Substitutions in an antibody Fv directed at a bacterial rubrerythrin domain

A phenylalanine on one of the target's helices lay at the heart of this site, with other hydrophobic side chains and several acidic ones nearby. The target was a bacterial rubrerythrin diiron-binding domain-containing protein, and the binder was an antibody Fv, numbered here sequentially along each chain. All structures and binding effects described were inferred by computation, not observed.

Target: MIAHDETQVWRLIMDVYEFAMQMEKDGEEHYLDLVKRSSSPGLQKIFTLLAGEEVEHYKYIDQLRQQSAVPQVKNRKVLKNVRNIFIEMREQKEATQAETAITIDAYRHARDIEEKSKTFYLERAKETKDGKIKLIFEQLAAEEEKHLHIMQNIVDFVSRSDPGNWLENAEWHHIDEY

Starting Fv: VH: QVQLQESGPGLVKPSETLSLTCTVSGGSIIENFVGWGWIRQPPGKGLEWIGSINRLGNTFYNPSLKSRVTISVDTSKNQFSLKMNSMTAADTAVYYCARERQSISFTQGFKVKIYFDYWGQGTLVTVSS VL: QSALTQPPSVSGAPGQRVAISCTGSSANIGAYSSAHWYQQLPRTAPKLLIYGNSKRPSGVPDRFSGSQSGTSASLVITGLQPEDEADYFCQSFDISLLASVFGTGTKVTVL

Predicted starting complex, target first:
């Protein structure tokens, strides 16, 4: 019988900041792998952008861990930048090629990772009594939720049986969320 | 580059306490994401993990050895140590110190990755009267 | 308190493929822990060969590969060379025992 939930083992091995930093580094590496897997130049741009977001999250957590000045989480306008990439993809009629099933599963995995990351930061925000640290964790959770929505839209787009039209329909239904 | 070197007596009498020290150079003993472990290998036999200590001071011991093993860190000397009480002939082995990488793969469902990436050369400890 | 189980020996001719199994339990290989592999040449310390089921550290040739399925892991050596004759150990962390566990070891003989 397993004595611990798998999600709690990290507490015995490392502190919360070290775990969060590994979580963000894993996320960066995963998005860079998606750049290699994707056949879509537009999606490659989106994954490169999201990898950069994980690098910035790593830096914020490292600053909190070192007990230096509380970092200022910048608005990096990720949703606006992704929206502009989707518009460019539509204008170039780029999304006409179906992705492989293995690649689509990798996109679903990235979506699931983002949901777990959001949940992690929300739970840590509830645990801390330091109001500035709580705010940082809540801001990071909100950033992960933006990433989650981006990845869910990508999964929906690439899972369609008619890839030639999926950007036009899905773009109109979701573009105002950005 | 991180290097590890074991030091201590090569001969211990039955019932006495083994005391070994591992000196770490080329890196800090309080480096993030690492811990420090002791592994032994009786002559002609396999590897047996004895115990580890992490940056937070948490210790993990082989359940079969736990009652007689203590691992500690001296940060001022960049060293960690093993003490093992009540030595017997069955404890004759090469004793290795090693750096323990401590990570969790978030992308693979919180899988633990705990492994030993740098090892000392080992020191033979013989338990004999 | 279980060791990871490996075959005691495997052999192959130069250029051939050999595979080494490592059988654990749900507490130490699979959903909760990754498997790692070490090569031990005669009279030397073990050397990390594979970590995280399948990753190679810098300097390890790509003819060494690892995988994991269920509660078992596998080390594969393709293009077997005479210098690959060594003992090979798997290792994982058992989350129930909170303990690192080594496999029983496999001697690879190059014929």
């Amino acid at each position: 019988m397993i004595a611990h939930d798998e999600t709690q083992v990290w507490r015995l091995i490392m502190d919360v900041y070290e775990f969060a930093m590994q979580m963000e580094k894993d996320g960066e590496e995963h998005y860079l792998d998606l750049v290699k897997r994707s056949s879509s130049p537009g999606l490659q741009k989106i994954f490169t952008l999201l990898a950069g977001e994980e690098v910035e999250h790593y830096k914020y957590i490292d600053q909190l861990r070192q007990q230096s000045a509380v970092p200022q989480v910048k608005n990096r306008k990720v949703l606006k930048n992704v929206r502009n990439i989707f518009i460019e993809m539509r204008e170039q009629k780029e999304a006409t090629q179906a992705e492989t099933a293995i690649t689509i599963d990798a996109y679903r995995h990235a979506r699931d990772i983002e949901e777990k990351s959001k949940t992690f930061y929300l739970e840590r925000a509830k645990e801390t009594k330091d109001g500035k640290i709580k705010l940082i964790f809540e801001q990071l959770a909100a950033e992960e939720e933006k990433h989650l929505h981006i990845m869910q839209n990508i999964v929906d787009f690439v899972s369609r049986s008619d890839p030639g039209n999926w950007l036009e329909n899905a773009e109109w239904h979701h573009i105002d969320e950005y | 580059q991180v290097q590890l070197q074991e030091s201590g007596p090569g001969l211990v009498k039955p019932s006495e306490t083994l005391s070994l020290t591992c000196t770490v150079s080329g890196g800090s003993i309080i480096e993030n994401f690492v811990g420090w472990g002791w592994i032994r290998q009786p002559p002609g036999k396999g590897l047996e993990w004895i115990g580890s200590i992490n940056r937070l001071g948490n210790t993990f011991y082989n359940p079969s050895l736990k009652s007689r093993v203590t691992i500690s860190v001296d940060t001022s000397k960049n060293q960690f140590s093993l003490k093992m009480n009540s030595m017997t002939a069955a404890d004759t082995a090469v004793y290795y110190c090693a750096r323990e990488r401590q990570s969790i793969s978030f992308t693979q469902g919180f899988k633990v990755k705990i492994y030993f990436d740098y090892w000392g050369q080992g020191t033979l400890v013989t338990v004999s009267s | 308190q279980s060791a990871l189980t490996q075959p005691p020996s495997v052999s192959g001719a130069p250029g051939q493929r050999v595979a080494i199994s490592c059988t654990g339990s749900s507490a130490n290989i699979g959903a909760y822990s990754s498997a790692h592999w070490y090569q031990q040449l005669p009279r030397t310390a073990p050397k990390l060969l594979i970590y995280g089921n399948s990753k190679r550290p810098s300097g390890v040739p790509d003819r060494f590969s690892g995988s994991q399925s269920g509660t078992s892991a596998s080390l594969v050596i393709t293009g077997l060379q005479p210098e690959d004759e060594a003992d090979y150990f798997c290792q994982s962390f058992d989350i129930s025992l909170l303990a690192s566990v080594f496999g029983t070891g496999t001697k690879v003989t190059v014929l």

That phenylalanine, F19, was contacted by heavy-chain I104, F106 and F110 of CDR-H3. CDR-H2 ran along target residues L12 to D15, and CDR-H1 lay by E18, M21 and Q22. The starting Fv served as the first running best.

The first variant combined heavy-chain F110G with light-chain Y32R in CDR-L1. The phenylalanine had rested against target E6, T7 and F19, and the tyrosine against I2 and E6. The predicted consequence for complex formation was a gain, and both substitutions were carried forward. The glycine made no steady contact, but the arginine formed a salt bridge with E6, and heavy-chain F33 gained a backbone hydrogen bond to target E18. Charge pairing may have helped, as may a more flexible CDR-H3.

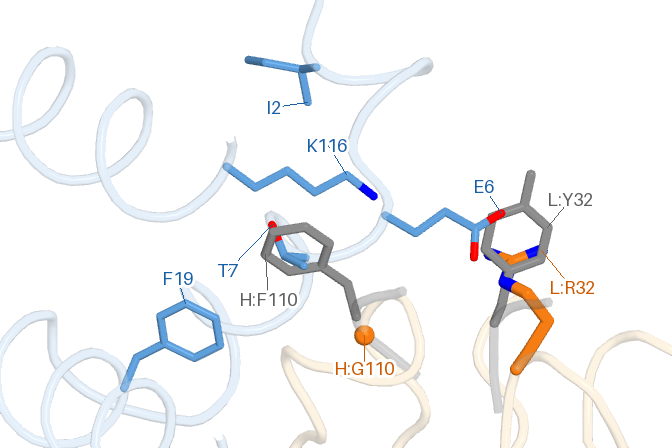
Light-chain Y32R and heavy-chain F110G are shown near target I2, E6, T7 and F19, with old side chains gray, new ones orange and target residues blue. Here and below, any dashes link polar atoms that lie close in one sampled model; the description keeps to bonds found in a majority of the models.

Heavy-chain N58I and T107L came next. N58, in CDR-H2, had hydrogen-bonded to the backbone of target L12, while T107, in CDR-H3, had touched D26 and I113 and bonded through its backbone to H109. Due to this pair, the modelled interaction was undermined. Both hydrogen bonds vanished, and only the leucine stayed in steady contact. An isoleucine side chain cannot hydrogen-bond as an amide does, which probably contributed.

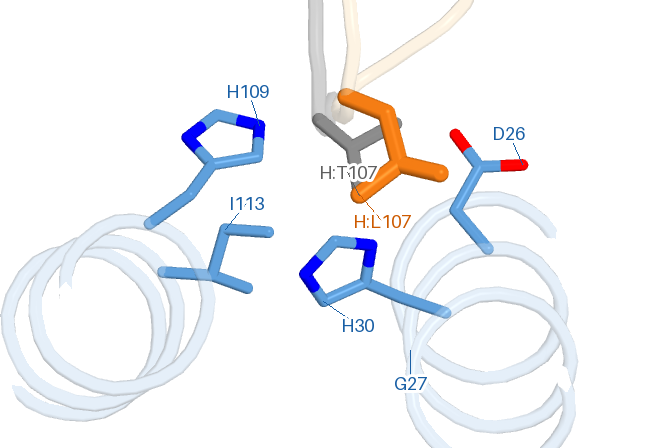
Heavy-chain T107L is shown with target D26, H30, H109 and I113.

Another variant carried heavy-chain F33Q and S105R. F33 had lain against target E18, M21 and Q22, whereas S105, in CDR-H3, had only grazed D26. In predicted binding, the variant was impaired. The arginine formed salt bridges with D26 and E29, but the glutamine reached only M14, and heavy-chain N32 lost target R65. The added charge pairs apparently could not make up for a loosened CDR-H1.

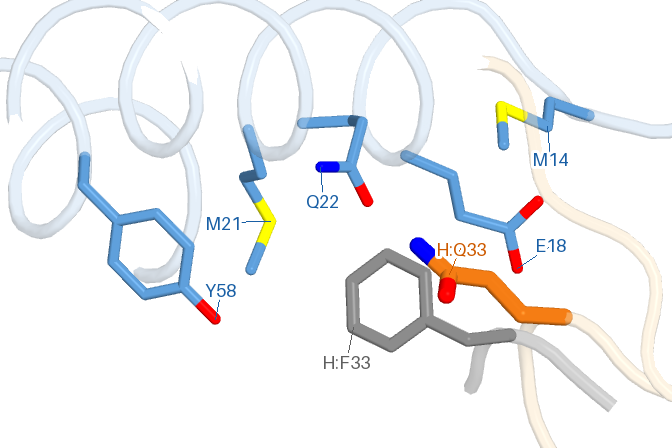
Heavy-chain F33Q is shown with target M14, E18, M21 and Q22.

Heavy-chain N54V replaced a CDR-H2 residue hydrogen-bonded to the backbone of target I13, and S105E replaced the serine beside D26. With the binder so modified, its computed affinity fell. The valine touched I13 without bonding to it, and the glutamate found no steady partner. Either the lost bond or an acid placed near D26 could have been responsible.

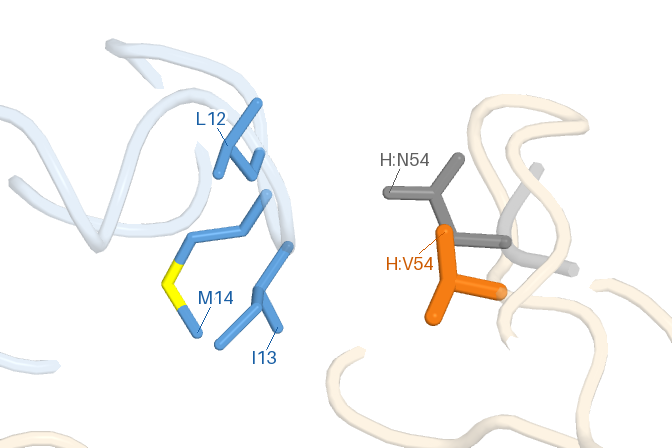
Heavy-chain N54V is shown with target L12, I13 and M14.

Heavy-chain R55Y was then paired with F106M. R55, in CDR-H2, had formed salt bridges with target D15 and E18, though close to the like-charged R65. F106 had nestled among F19, M23, I113 and K116, its backbone bonded to D26. Against the running best, the predicted outcome was a large loss. The tyrosine hydrogen-bonded to E18 but offered no charge, the methionine missed I113, and neighboring contacts with E18 and I13 lapsed. Two anchors seem to have weakened at once.

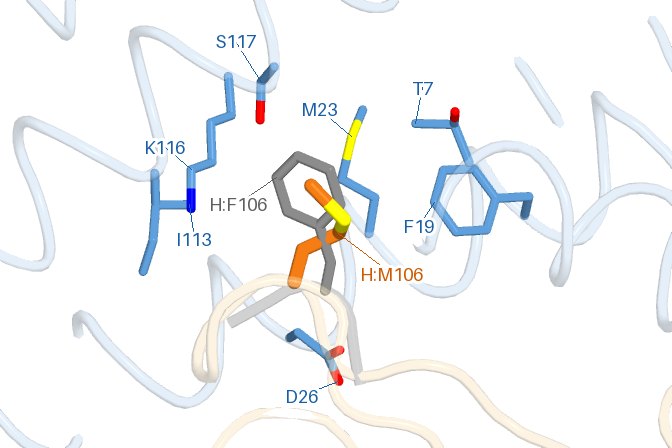
Heavy-chain F106M is shown with target F19, M23, I113 and K116.

Heavy-chain R101K and Q108E altered CDR-H3 residues that had no steady contact with the target. Following these substitutions, predicted binding was essentially unaltered, and the running best was retained. Neither new side chain engaged the target, which presumably explained the tolerance.

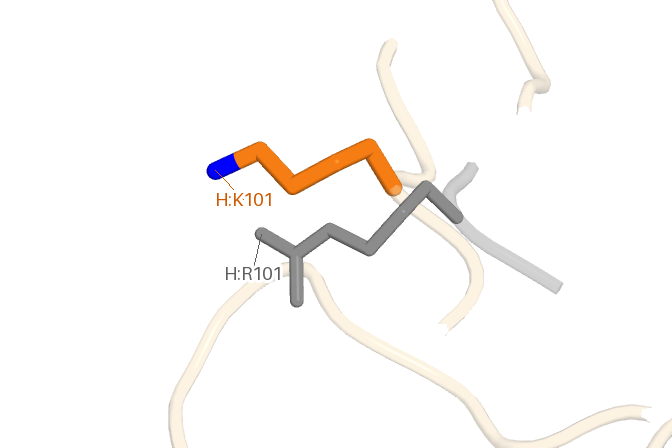
Heavy-chain R101K is shown, with no target residue close enough to be drawn.

The next variant joined heavy-chain L56Y to light-chain R32K. The CDR-H2 leucine had touched target M14 and D15, and the arginine had paired with E6. The computed effect on complex formation was a loss. The tyrosine lay against D15 and E18 instead of M14, and heavy-chain R55 lost its bridge to D15, suggesting that the ring disturbed its neighbor. The shorter lysine merely brushed E6, so keeping the charge had not kept the salt bridge.

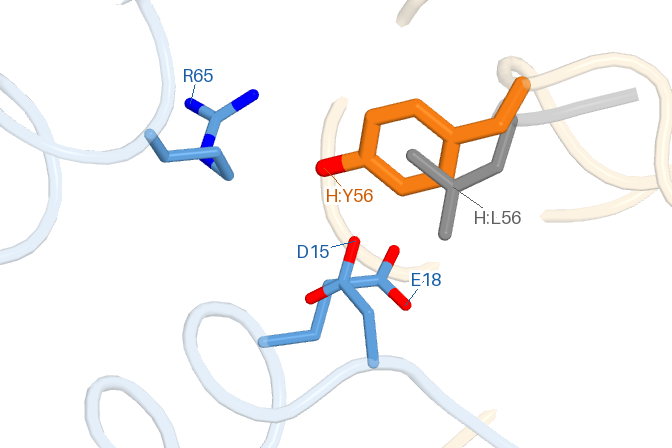
Heavy-chain L56Y is shown with target D15, E18 and R65, the old binder laid onto the new pose.

Heavy-chain R55N and F106Y revisited the arginine by target D15 and E18 and the ring by F19 and M23. Owing to these substitutions, the modelled interaction was weakened. The tyrosine kept the ring's contacts and added hydrogen bonds to the backbone of K116 and S117. The asparagine bonded only to E18, making the missing salt bridges a plausible cause, though the tyrosine could not be excluded.

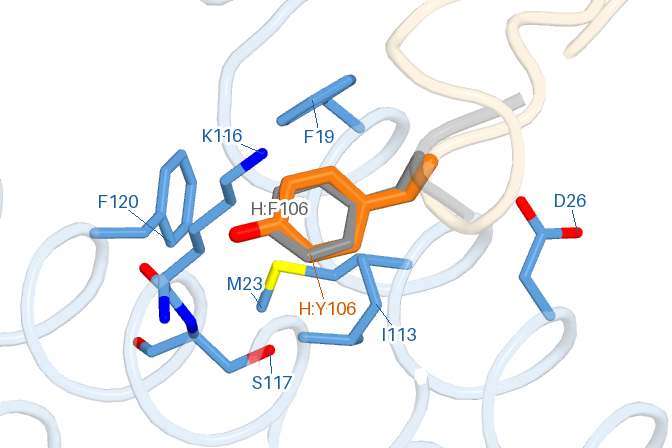
Heavy-chain F106Y is shown with target F19, M23, I113, K116 and S117.

Heavy-chain F33M and I104F followed. F33 had spanned target E18, M21 and Q22, while I104 had touched W10, M14 and F19 and bonded through its backbone to Q22. Binding-wise, the variant was predicted to be poorer. The new ring kept the same hydrophobic partners, but both substituted positions lost Q22, as did heavy-chain Q102. The added bulk may have nudged CDR-H3 away from that glutamine.

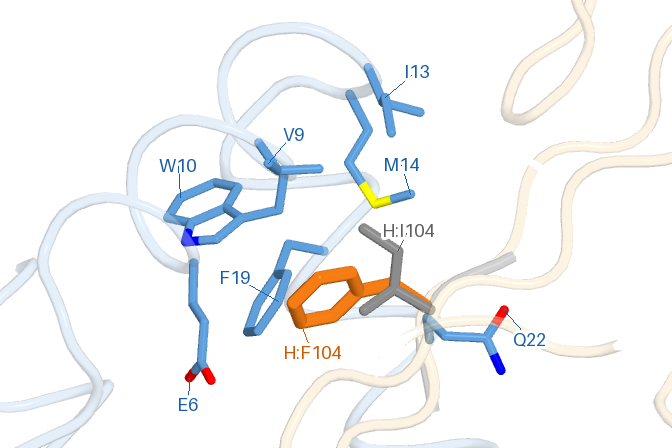
Heavy-chain I104F is shown with target W10, M14, F19 and Q22.

Heavy-chain N58T and F106L replaced the amide bonded to target L12 and the ring seated among F19, M23, I113 and K116. The binder's expected affinity fell. The threonine scarcely reached L12, and the leucine touched F19, K116 and F120 while losing M23, I113 and the bond to D26. Both side chains were perhaps too small, even though heavy-chain I104 picked up target V9 and I13.

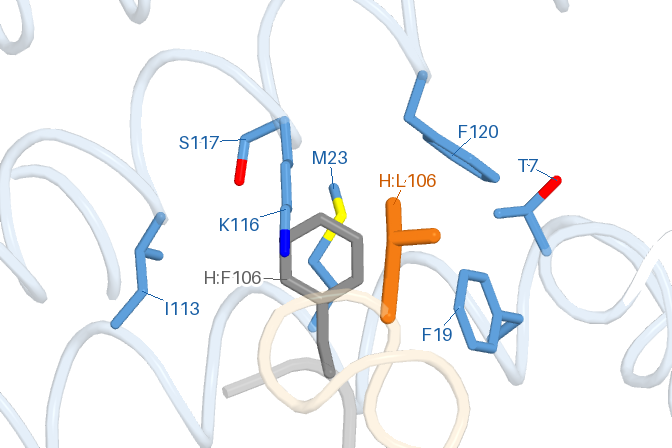
Heavy-chain F106L is shown with target F19, M23, I113, K116 and F120.

Heavy-chain F106Y, in that same pocket, was also combined with light-chain F93Y, at a CDR-L3 position lacking steady target contact. Relative to the running best, the computed outcome was a loss. Heavy-chain Y106 again bonded to the backbone of target K116 and S117, light-chain Y93 stayed clear, and heavy-chain I114 lost target I13. The contacts did not readily explain the result, although burying a hydroxyl can cost more than its bonds repay.

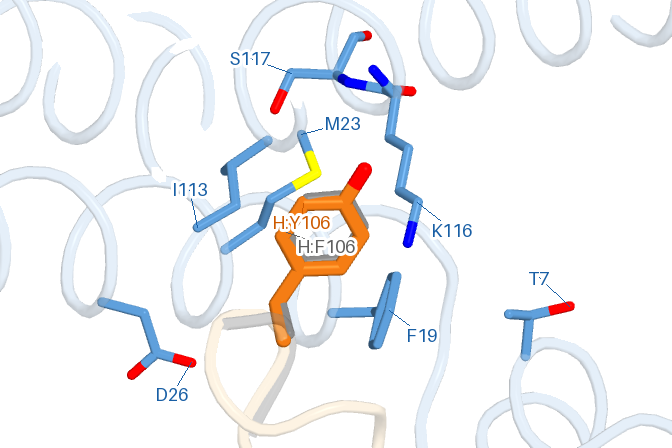
Heavy-chain F106Y is shown with target F19, M23, D26, K116 and S117.

Heavy-chain F33L and F106L exchanged the ring by target E18, M21 and Q22 and the ring by F19, M23, I113 and K116. Following this change, predicted binding was reduced. Heavy-chain L33 touched M14 and E18 but not M21 or Q22, L106 gave up I113 and K116, and the CDR-H3 backbone bonds to Q22 disappeared. Leucine seemed to cover these surfaces less fully than a ring.

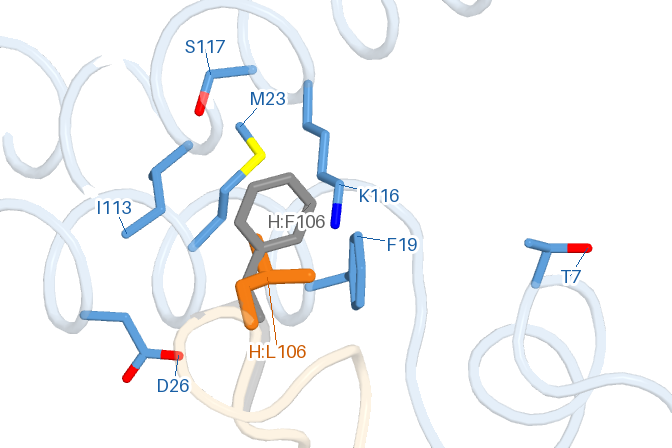
Heavy-chain F106L is shown with target F19, M23, D26, I113 and K116.

Heavy-chain I30S and F33W both lay in CDR-H1. I30 had made no steady contact, while F33 had covered target E18, M21 and Q22. The predicted consequence for complex formation was a gain, and this variant became the running best. The tryptophan kept those partners, added M14 and hydrogen-bonded to the backbone of E18. With the serine still off the target, the broader ring and its NH donor were the likelier cause, although neither substitution was tested alone.

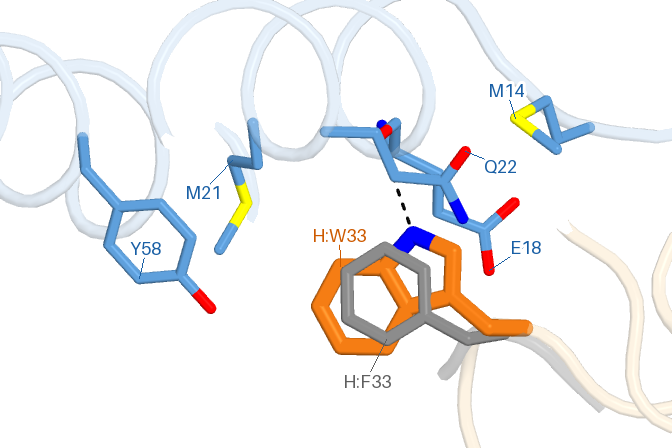
Heavy-chain F33W is shown with target M14, E18, M21 and Q22.

Heavy-chain Q102V and G109Y were then made in CDR-H3. The glutamine had touched target I13 and bonded through its backbone to Q22, and the glycine had only skimmed E6. Due to this pair, the modelled interaction was reinforced, and both were kept. The valine preserved the old contacts. The tyrosine hydrogen-bonded to target H109 and lay against I113 and K116, while heavy-chain N32 gained a bond to E18. The newly covered surface offered a plausible explanation, though the valine may also have suited I13.

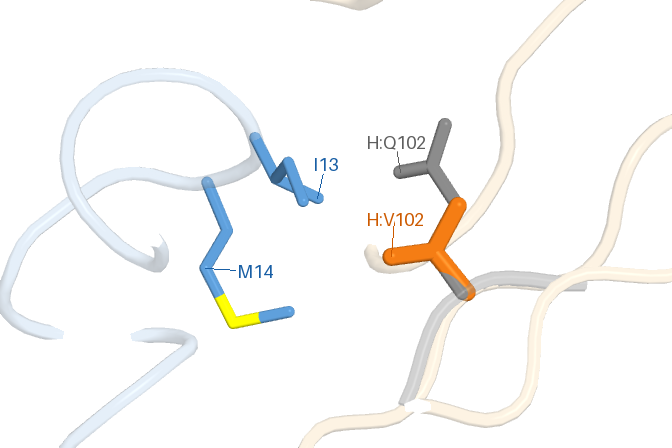
Heavy-chain Q102V is shown with target I13 and M14.

Heavy-chain W33K was combined with T107Y. The tryptophan had covered target M14, E18, M21 and Q22, and the threonine had touched D26, H30 and I113. In predicted binding, the variant was severely impaired. The lysine made only glancing contact with E18 and Q22, and heavy-chain N32 and N54 lost hydrogen bonds. The tyrosine bonded to H30 but left I113. Removing the indole probably unsettled the surrounding loops, and a positive charge near E18 was no evident replacement.

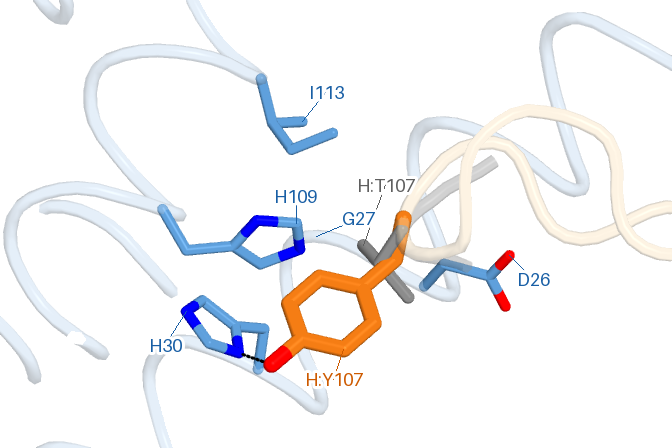
Heavy-chain T107Y is shown with target D26, H30, H109 and I113.

The best design overall carried heavy-chain I30S, F33W, Q102V, G109Y and F110G with light-chain Y32R. It was predicted to bind far better than the starting Fv, with a confidently modelled interface, although the light-chain salt bridge to target E6 was no longer among its steady contacts.

Final Fv: VH: QVQLQESGPGLVKPSETLSLTCTVSGGSISENWVGWGWIRQPPGKGLEWIGSINRLGNTFYNPSLKSRVTISVDTSKNQFSLKMNSMTAADTAVYYCARERVSISFTQYGKVKIYFDYWGQGTLVTVSS VL: QSALTQPPSVSGAPGQRVAISCTGSSANIGARSSAHWYQQLPRTAPKLLIYGNSKRPSGVPDRFSGSQSGTSASLVITGLQPEDEADYFCQSFDISLLASVFGTGTKVTVL

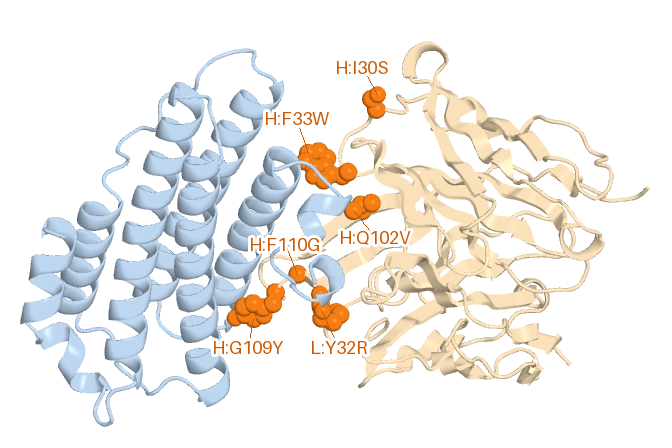
The final complex is shown with the target pale blue, the binder pale orange and the side chains that differ from the start as orange spheres.

Substitutions always came in pairs, so single-position preferences remained inferences. For this target, the predictions favored a large aromatic at heavy-chain 33, best tryptophan, over target M14, E18, M21 and Q22, and phenylalanine at heavy-chain 106 against F19, M23 and I113. They favored heavy-chain R55 for the acidic D15 and E18, N54 and N58 for the backbone of L12 and I13, and Y109 for the surface around target H109 and K116. Modest side chains suited heavy-chain 56, 102, 104 and 107, and arginine appeared preferable at light-chain 32. The predictions argued against removing the ring at heavy-chain 33 or 106, neutralizing 55, replacing the CDR-H2 amides, or adding bulk at 56, 104 or 107, even when the variant offered a new hydrogen bond or salt bridge.